The starting design is a helical minibinder of 94 residues, directed at a bacterial DUF4258 domain-containing protein.

Target sequence: MNYELTVHAQESLNKRRNIRLEWLERVLERPQLIEADALDAELEHRLGKIDEFEGWVLRVIVNPHVEPVRVITVFFDRAMRGKL

Starting design: MSRRARRDLREARQLAHFLLRLVAQFEANPEDASDDMLDESGLMVAELGELLRERLGRENGRTVREVQAMVARGERPTPRQLREAYDEIARARQ

In silico complex, binder last:
């Protein structure tokens, strides 16, 4: 899918270097779980387990209502570990 | 204000919201504050501080500046520092 990173998301991926772009794209395209953001109707969370990274759950925060889809941030969500 | 500027401000508000969510999570459940989530939260602080200065002309508070320096050195802020930095950011946005 076509997507765009915010300045923050791009900087975070570059500096933290623990998230491969392939994993972000996998979760964007084939999420295991989609949650609406509790407070911002423009945003949703796409979650997926990354087997290559010890089964940790990647959480991708997106605005899916713009073209290209806009990624606000991404991180491994410890609270979700073992739950997907 | 241009369309780009409005988009940037909306995205900064969204980012500040997620920082608060993460800080509240760390305070309620300290075990959730993994290295990755603390590193990401520090980067959120650094980016928000930059946006406030560049887009709104607002000086960063002491803790935001400390976290920015820590992030530049590859150091990880604590949940307390993140809360203090968030409070500075929230006040500056008013």

The binder rests on the target through its first two helices and the loop between them. Helix 1 lies across the target's strands and reaches an acidic loop carrying D40 and E42. Helix 2 runs beside the target helix that carries H8, S12 and R16, and the connecting loop meets target R78 and A79. All the structures and binding effects described here are computed predictions, and none was measured in a laboratory.

## Trial 1: L15N

Does L15N undermine what the starting design already does well against the target?

Prediction: Yes, it undermines it. Binder L15, in helix 1, rests against target H8, whereas asparagine only grazes H8 and I72. The polar amide probably makes a poor substitute for leucine's nonpolar surface. Leucine stays.

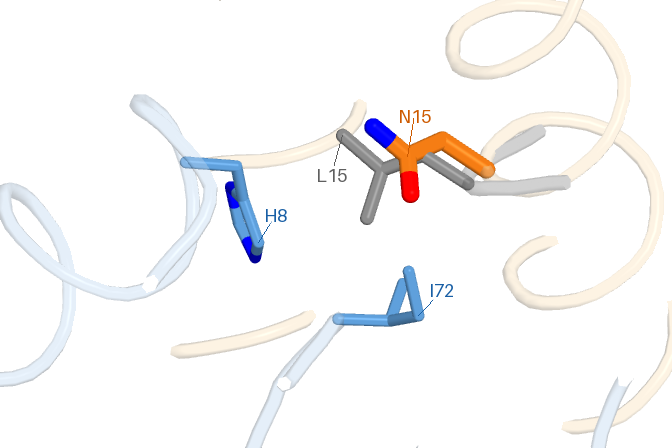
L15N beside target H8 and I72, with the old side chain in gray, the new one in orange and target residues in blue. Dashes in these pictures mark polar contacts in a single prediction; only those that persist from model to model count as bonds in the text.

## Trial 2: Q25Y

What happens to affinity for the target when Q25Y is introduced?

Prediction: Affinity falls. Binder Q25, in helix 1, lightly brushes target D77 and A79, and tyrosine settles against A79. That closer contact does not explain the decline. Glutamine is retained.

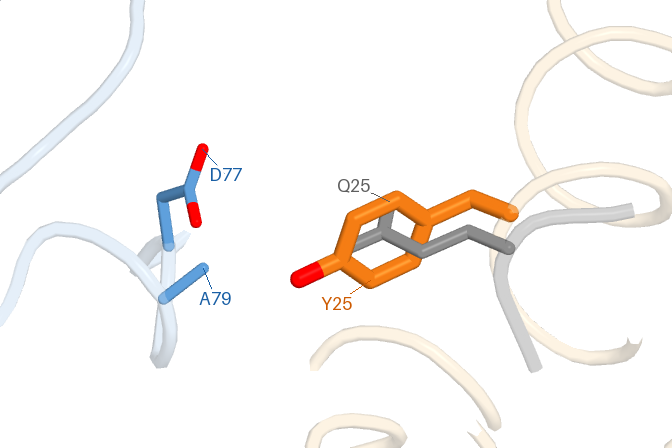
Q25Y with target D77 and A79.

## Trial 3: D36P

Is the D36P variant better, worse or tied?

Prediction: Far worse. Binder D36, in helix 2, forms a salt bridge with target R16 and hydrogen bonds to N18 and the backbone of F76. The variant cannot be placed on the target with confidence, so its contacts are unknown. Proline's side chain can make none of those polar bonds, a likely reason for the drop. Aspartate stays.

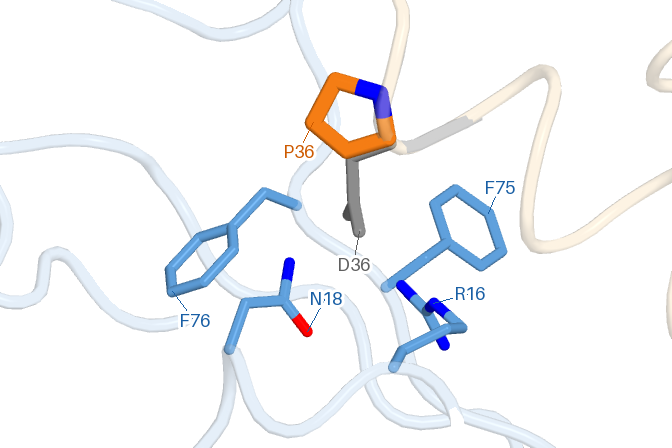
D36P laid onto the earlier design's pose, with target R16, N18, F75 and F76.

## Trial 4: L22Y

Does L22Y weaken the starting design's hold on the target?

Prediction: Yes, severely. Leucine and tyrosine both lie against target F75 from this helix 1 position, but the variant loses contacts elsewhere, including hydrogen bonds to target E42 and R78. Accommodating tyrosine may shift the binder. The mutation is dropped.

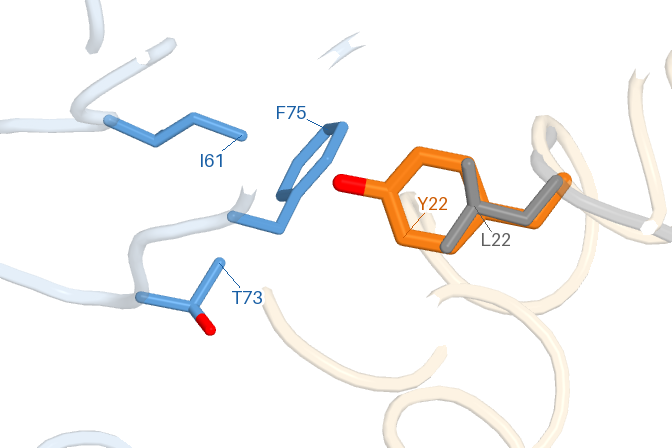
L22Y near target I61, T73 and F75.

## Trial 5: E47R

How does affinity respond to E47R?

Prediction: Affinity rises sharply. In helix 2, binder E47 contacts target H8, while arginine covers both V7 and H8. Binder E11 trades its salt bridge with target R70 for a hydrogen bond to the H8 backbone, and binder R13 pairs with target E42. Arginine's reach probably helps, as may its positive charge near target E11. This becomes the best design so far.

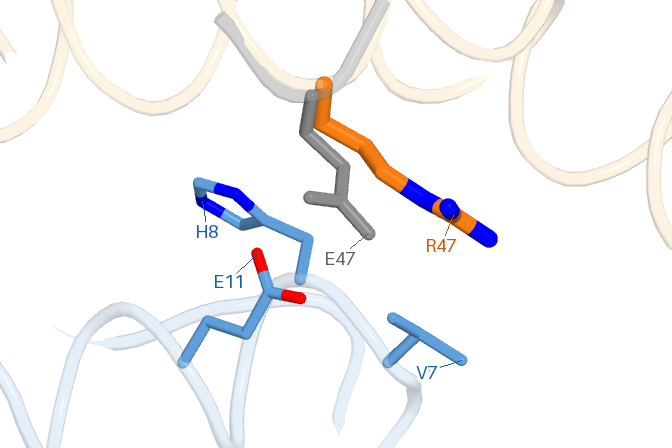
E47R with target V7, H8 and E11.

## Trial 6: R93M

Against the best design so far, is R93M better, worse or a tie?

Prediction: Worse. Position 93 is in binder helix 4, where neither residue keeps any lasting contact with the target. Binder E11 loses its bond to the target H8 backbone and binder R13 its salt bridge with target D40, but no direct contact accounts for these distant effects. Arginine stays.

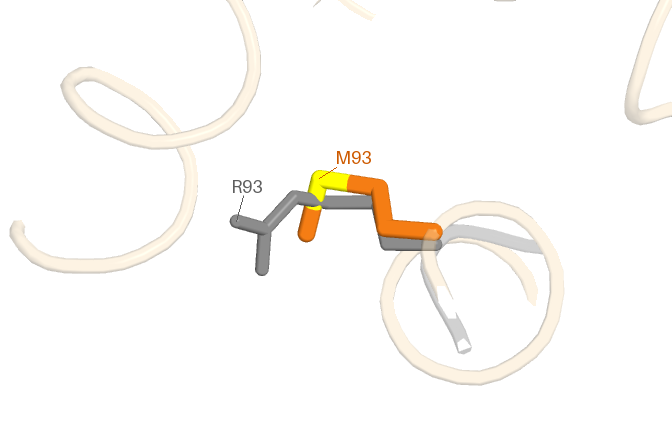
R93M, with no target residue close enough to draw.

## Trial 7: H17R

Does H17R undermine what the best design so far does well?

Prediction: No, it builds on it. Binder H17, in helix 1, leans on target L39. Arginine instead lies against target D40 and forms a salt bridge with it. A long, reliably positive side chain appears to suit this acidic loop. H17R is carried forward with E47R.

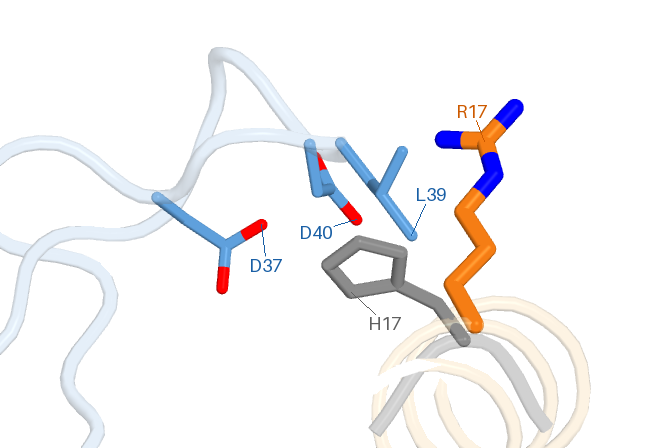
H17R beside target D37, L39 and D40.

## Trial 8: L22F

What does L22F do to affinity?

Prediction: Affinity holds about steady. Binder L22 now only skims target F75, and phenylalanine makes fuller contact. Nearby, however, binder F18 gives up target H45 and T73 for target L43, so gains and losses may cancel. The contrast with tyrosine hints that the hydroxyl, more than the ring, is the difficulty there, although the two trials start from different designs. Leucine is kept.

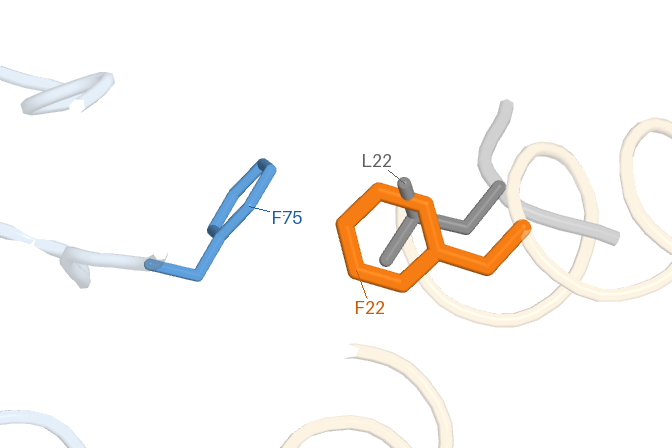
L22F with target F75.

## Trial 9: L43K

Does L43K come out better, worse or level?

Prediction: Far worse. Binder L43, in helix 2, sits against target S12, K15 and R16, and lysine touches the same residues. The likely problem is charge, since lysine brings a positive group next to the positive K15 and R16. Leucine stays.

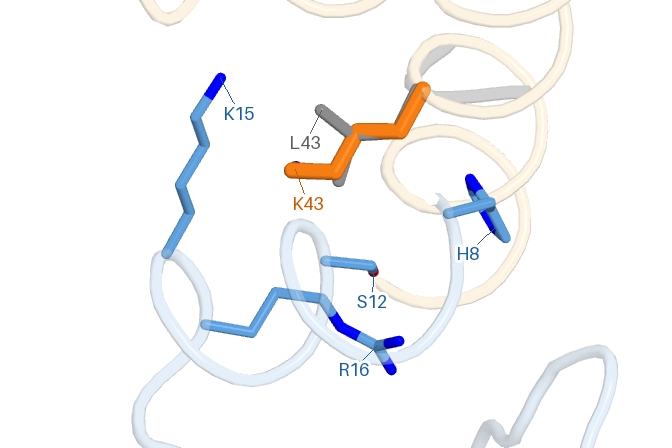
L43K among target H8, S12, K15 and R16.

## Trial 10: R10E

Does R10E set back the best design so far?

Prediction: Yes, it does. Binder R10, in helix 1, lies near the like-charged target R70. Glutamate turns that into a salt bridge, but it also sits close to the negative target E42, which loses its hydrogen bond from binder Q14. Disturbing the acidic loop seems to cost more than the new pair returns. Arginine remains.

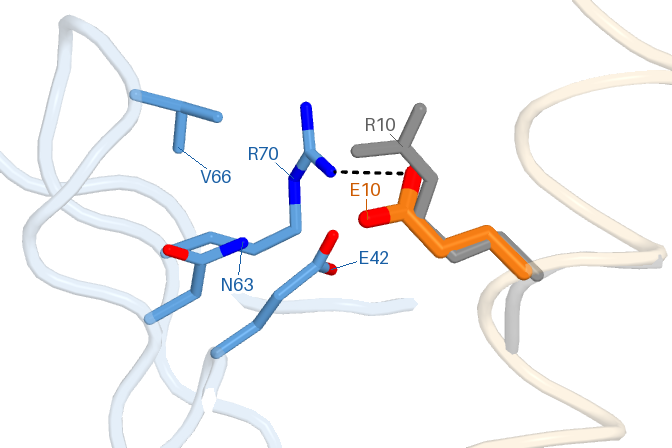
R10E with target E42, N63, V66 and R70.

## Trial 11: E40V

What happens to affinity when the binder takes on E40V?

Prediction: Affinity rises. Binder E40, in helix 2, hydrogen bonds to target H8, S12 and T73 and forms a salt bridge with R16. Valine gives up all these bonds while staying against target R16 and F75. New packing appears between binder Q14 and target I72, binder D36 and target F76, and binder M44 and target T73.

Burying a carboxylate means stripping away its water, and glutamate's bonds may not repay that cost. A compact nonpolar residue may also let its neighbours settle closer. E40V joins H17R/E47R in the best design so far.

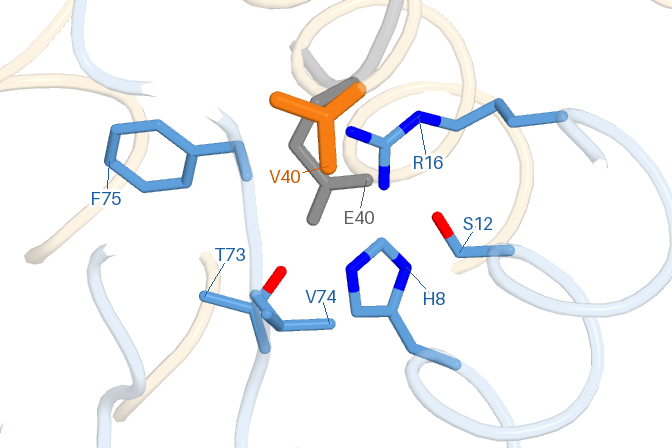
E40V with target H8, S12, R16, T73, V74 and F75.

## Trial 12: R47N

Which describes R47N: better, worse or a tie?

Prediction: Worse. Asparagine keeps the contact with target H8 but loses V7, and binder E11 leaves the H8 backbone to pair with target R70 again. This reverses much of what arginine brings, supporting the idea that length, positive charge or both matter here. Arginine stays.

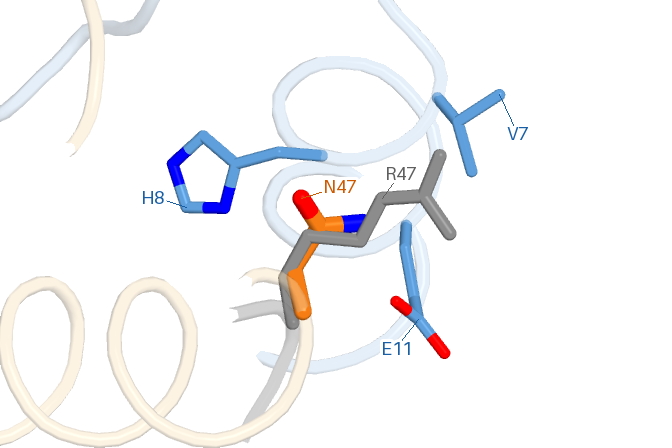
R47N beside target V7, H8 and E11.

## Trial 13: M44T

Does M44T erode the fit of the best design so far?

Prediction: Yes, by a large margin. Binder M44, in helix 2, spans target H8 and T73. Threonine hydrogen bonds to H8 but no longer lies against T73, and helix 1 loses contacts with target E4, H8 and I72. A short polar side chain probably cannot fill the space between the target's helix and strand. Methionine is retained.

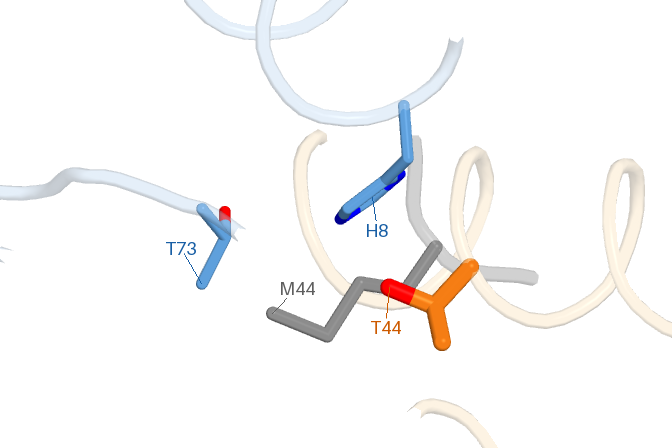
M44T with target H8 and T73.

## Trial 14: E11H

How does affinity change with E11H in the binder?

Prediction: Affinity falls. Binder E11, in helix 1, touches target T6 and accepts a hydrogen bond from the H8 backbone. Histidine turns to target R70 instead, resting against it and hydrogen bonding to it, while binder R10 and R13 lose their salt bridges with target E42. Those losses plausibly outweigh the new contact. Glutamate stays.

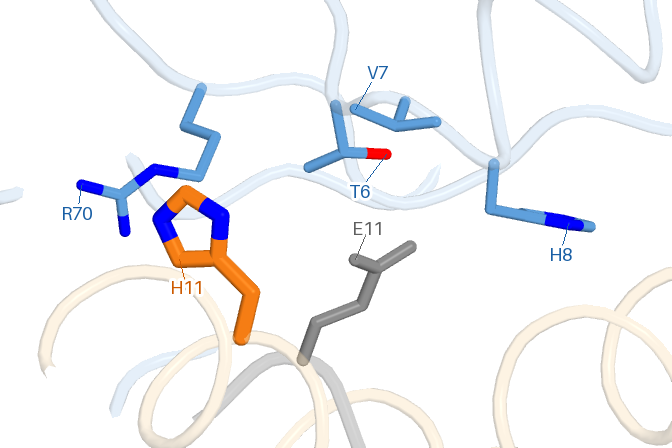
Binder E11H near target T6, V7, H8 and R70.

## Trial 15: R7S

Is the R7S variant better, worse or even?

Prediction: About even. Binder R7, in helix 1, forms a salt bridge with target E4 but also sits near the positive target R70. Serine makes no persistent contact, so an attraction and a repulsion vanish together and may offset each other. The mutation is not carried forward.

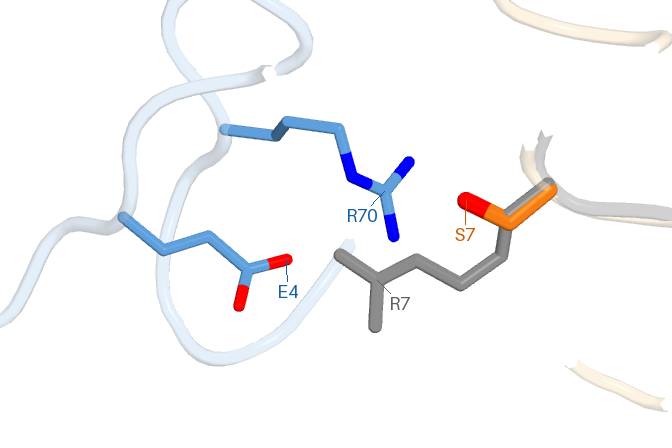
R7S with target E4 and R70.

## Trial 16: S34D

Does S34D undercut the best design so far?

Prediction: Yes, it undercuts it. Serine and aspartate both touch target R78 from the binder's loop. With aspartate, though, binder D36 loses its hydrogen bond and packing with target F76, and binder M37 loses target D77. Another negative charge so near D36 may unsettle the start of helix 2. Serine remains.

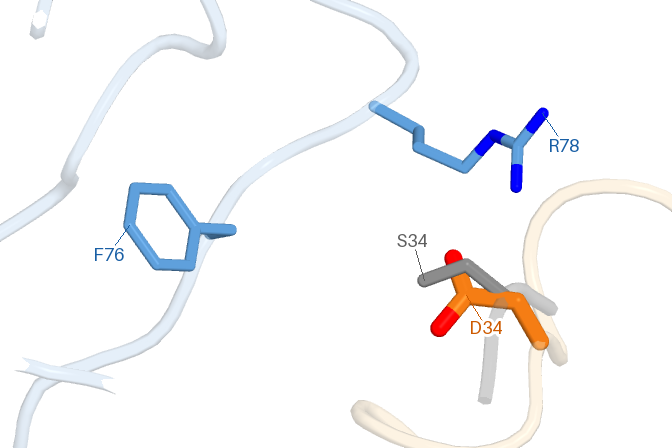
S34D beside target F76 and R78.

## Trial 17: E31T

What becomes of affinity when E31T is introduced?

Prediction: Affinity is about unchanged. Binder E31, in the loop, makes only glancing contact with target R78. The variant gains a backbone hydrogen bond to R78, while binder M37 loses its contact with that residue, possibly an even exchange. Glutamate is kept.

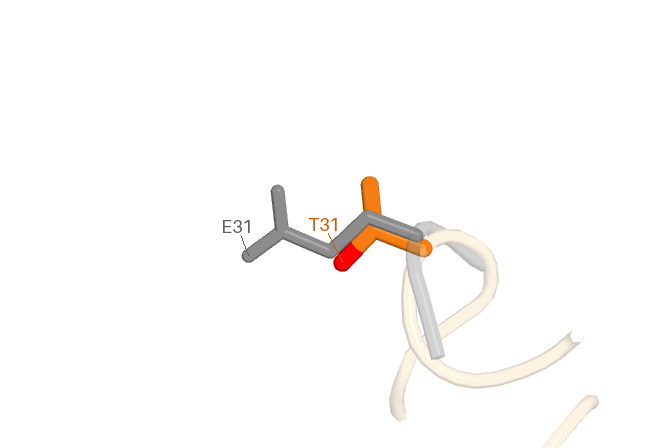
E31T, with no target residue near enough to be shown.

## What this target wants from a binder

The best design overall is H17R/E40V/E47R. It is predicted to bind far better than the starting design, and its interface is modelled with confidence.

Final design: MSRRARRDLREARQLARFLLRLVAQFEANPEDASDDMLDVSGLMVARLGELLRERLGRENGRTVREVQAMVARGERPTPRQLREAYDEIARARQ

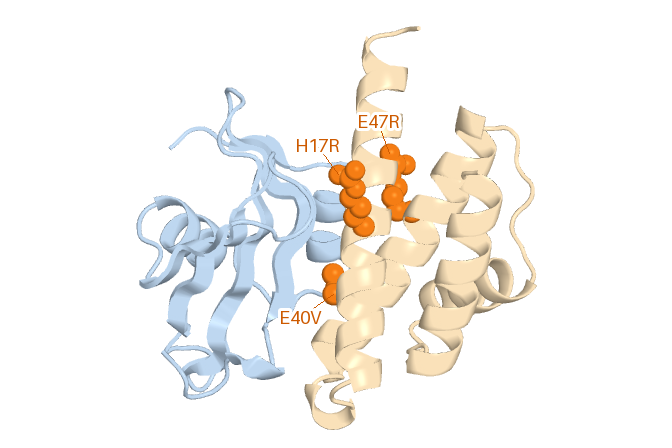
The whole final complex, with the target in pale blue, the binder in pale orange and the H17R/E40V/E47R side chains as orange spheres.

The predictions favor a nonpolar centre facing target H8, S12, R16, T73 and F75. On the binder, that means leucine at 15 and 43, a compact valine at 40 and a long methionine at 44. Binder F18 also covers the target's strands, though no trial varies it, and position 22 accepts leucine or phenylalanine.

Around this centre, they favor polar residues matched to their neighbours. Binder D36 ties helix 2 to target R16, N18 and F76, and binder E11 holds the backbone of target H8. Arginines at binder positions 10 and 17 complement the target's acidic loop, and another at 47 reaches across target V7 and H8.

The largest predicted losses come from proline at 36, tyrosine at 22, lysine at 43 and threonine at 44. The predictions also disfavor asparagine at 15 or 47, acidic residues at 10 or 34, histidine at 11 and, for unclear reasons, Q25Y and R93M. An added hydrogen bond or salt bridge is no guarantee of better modelled binding, so each is best weighed against the charges around it and the packing it displaces.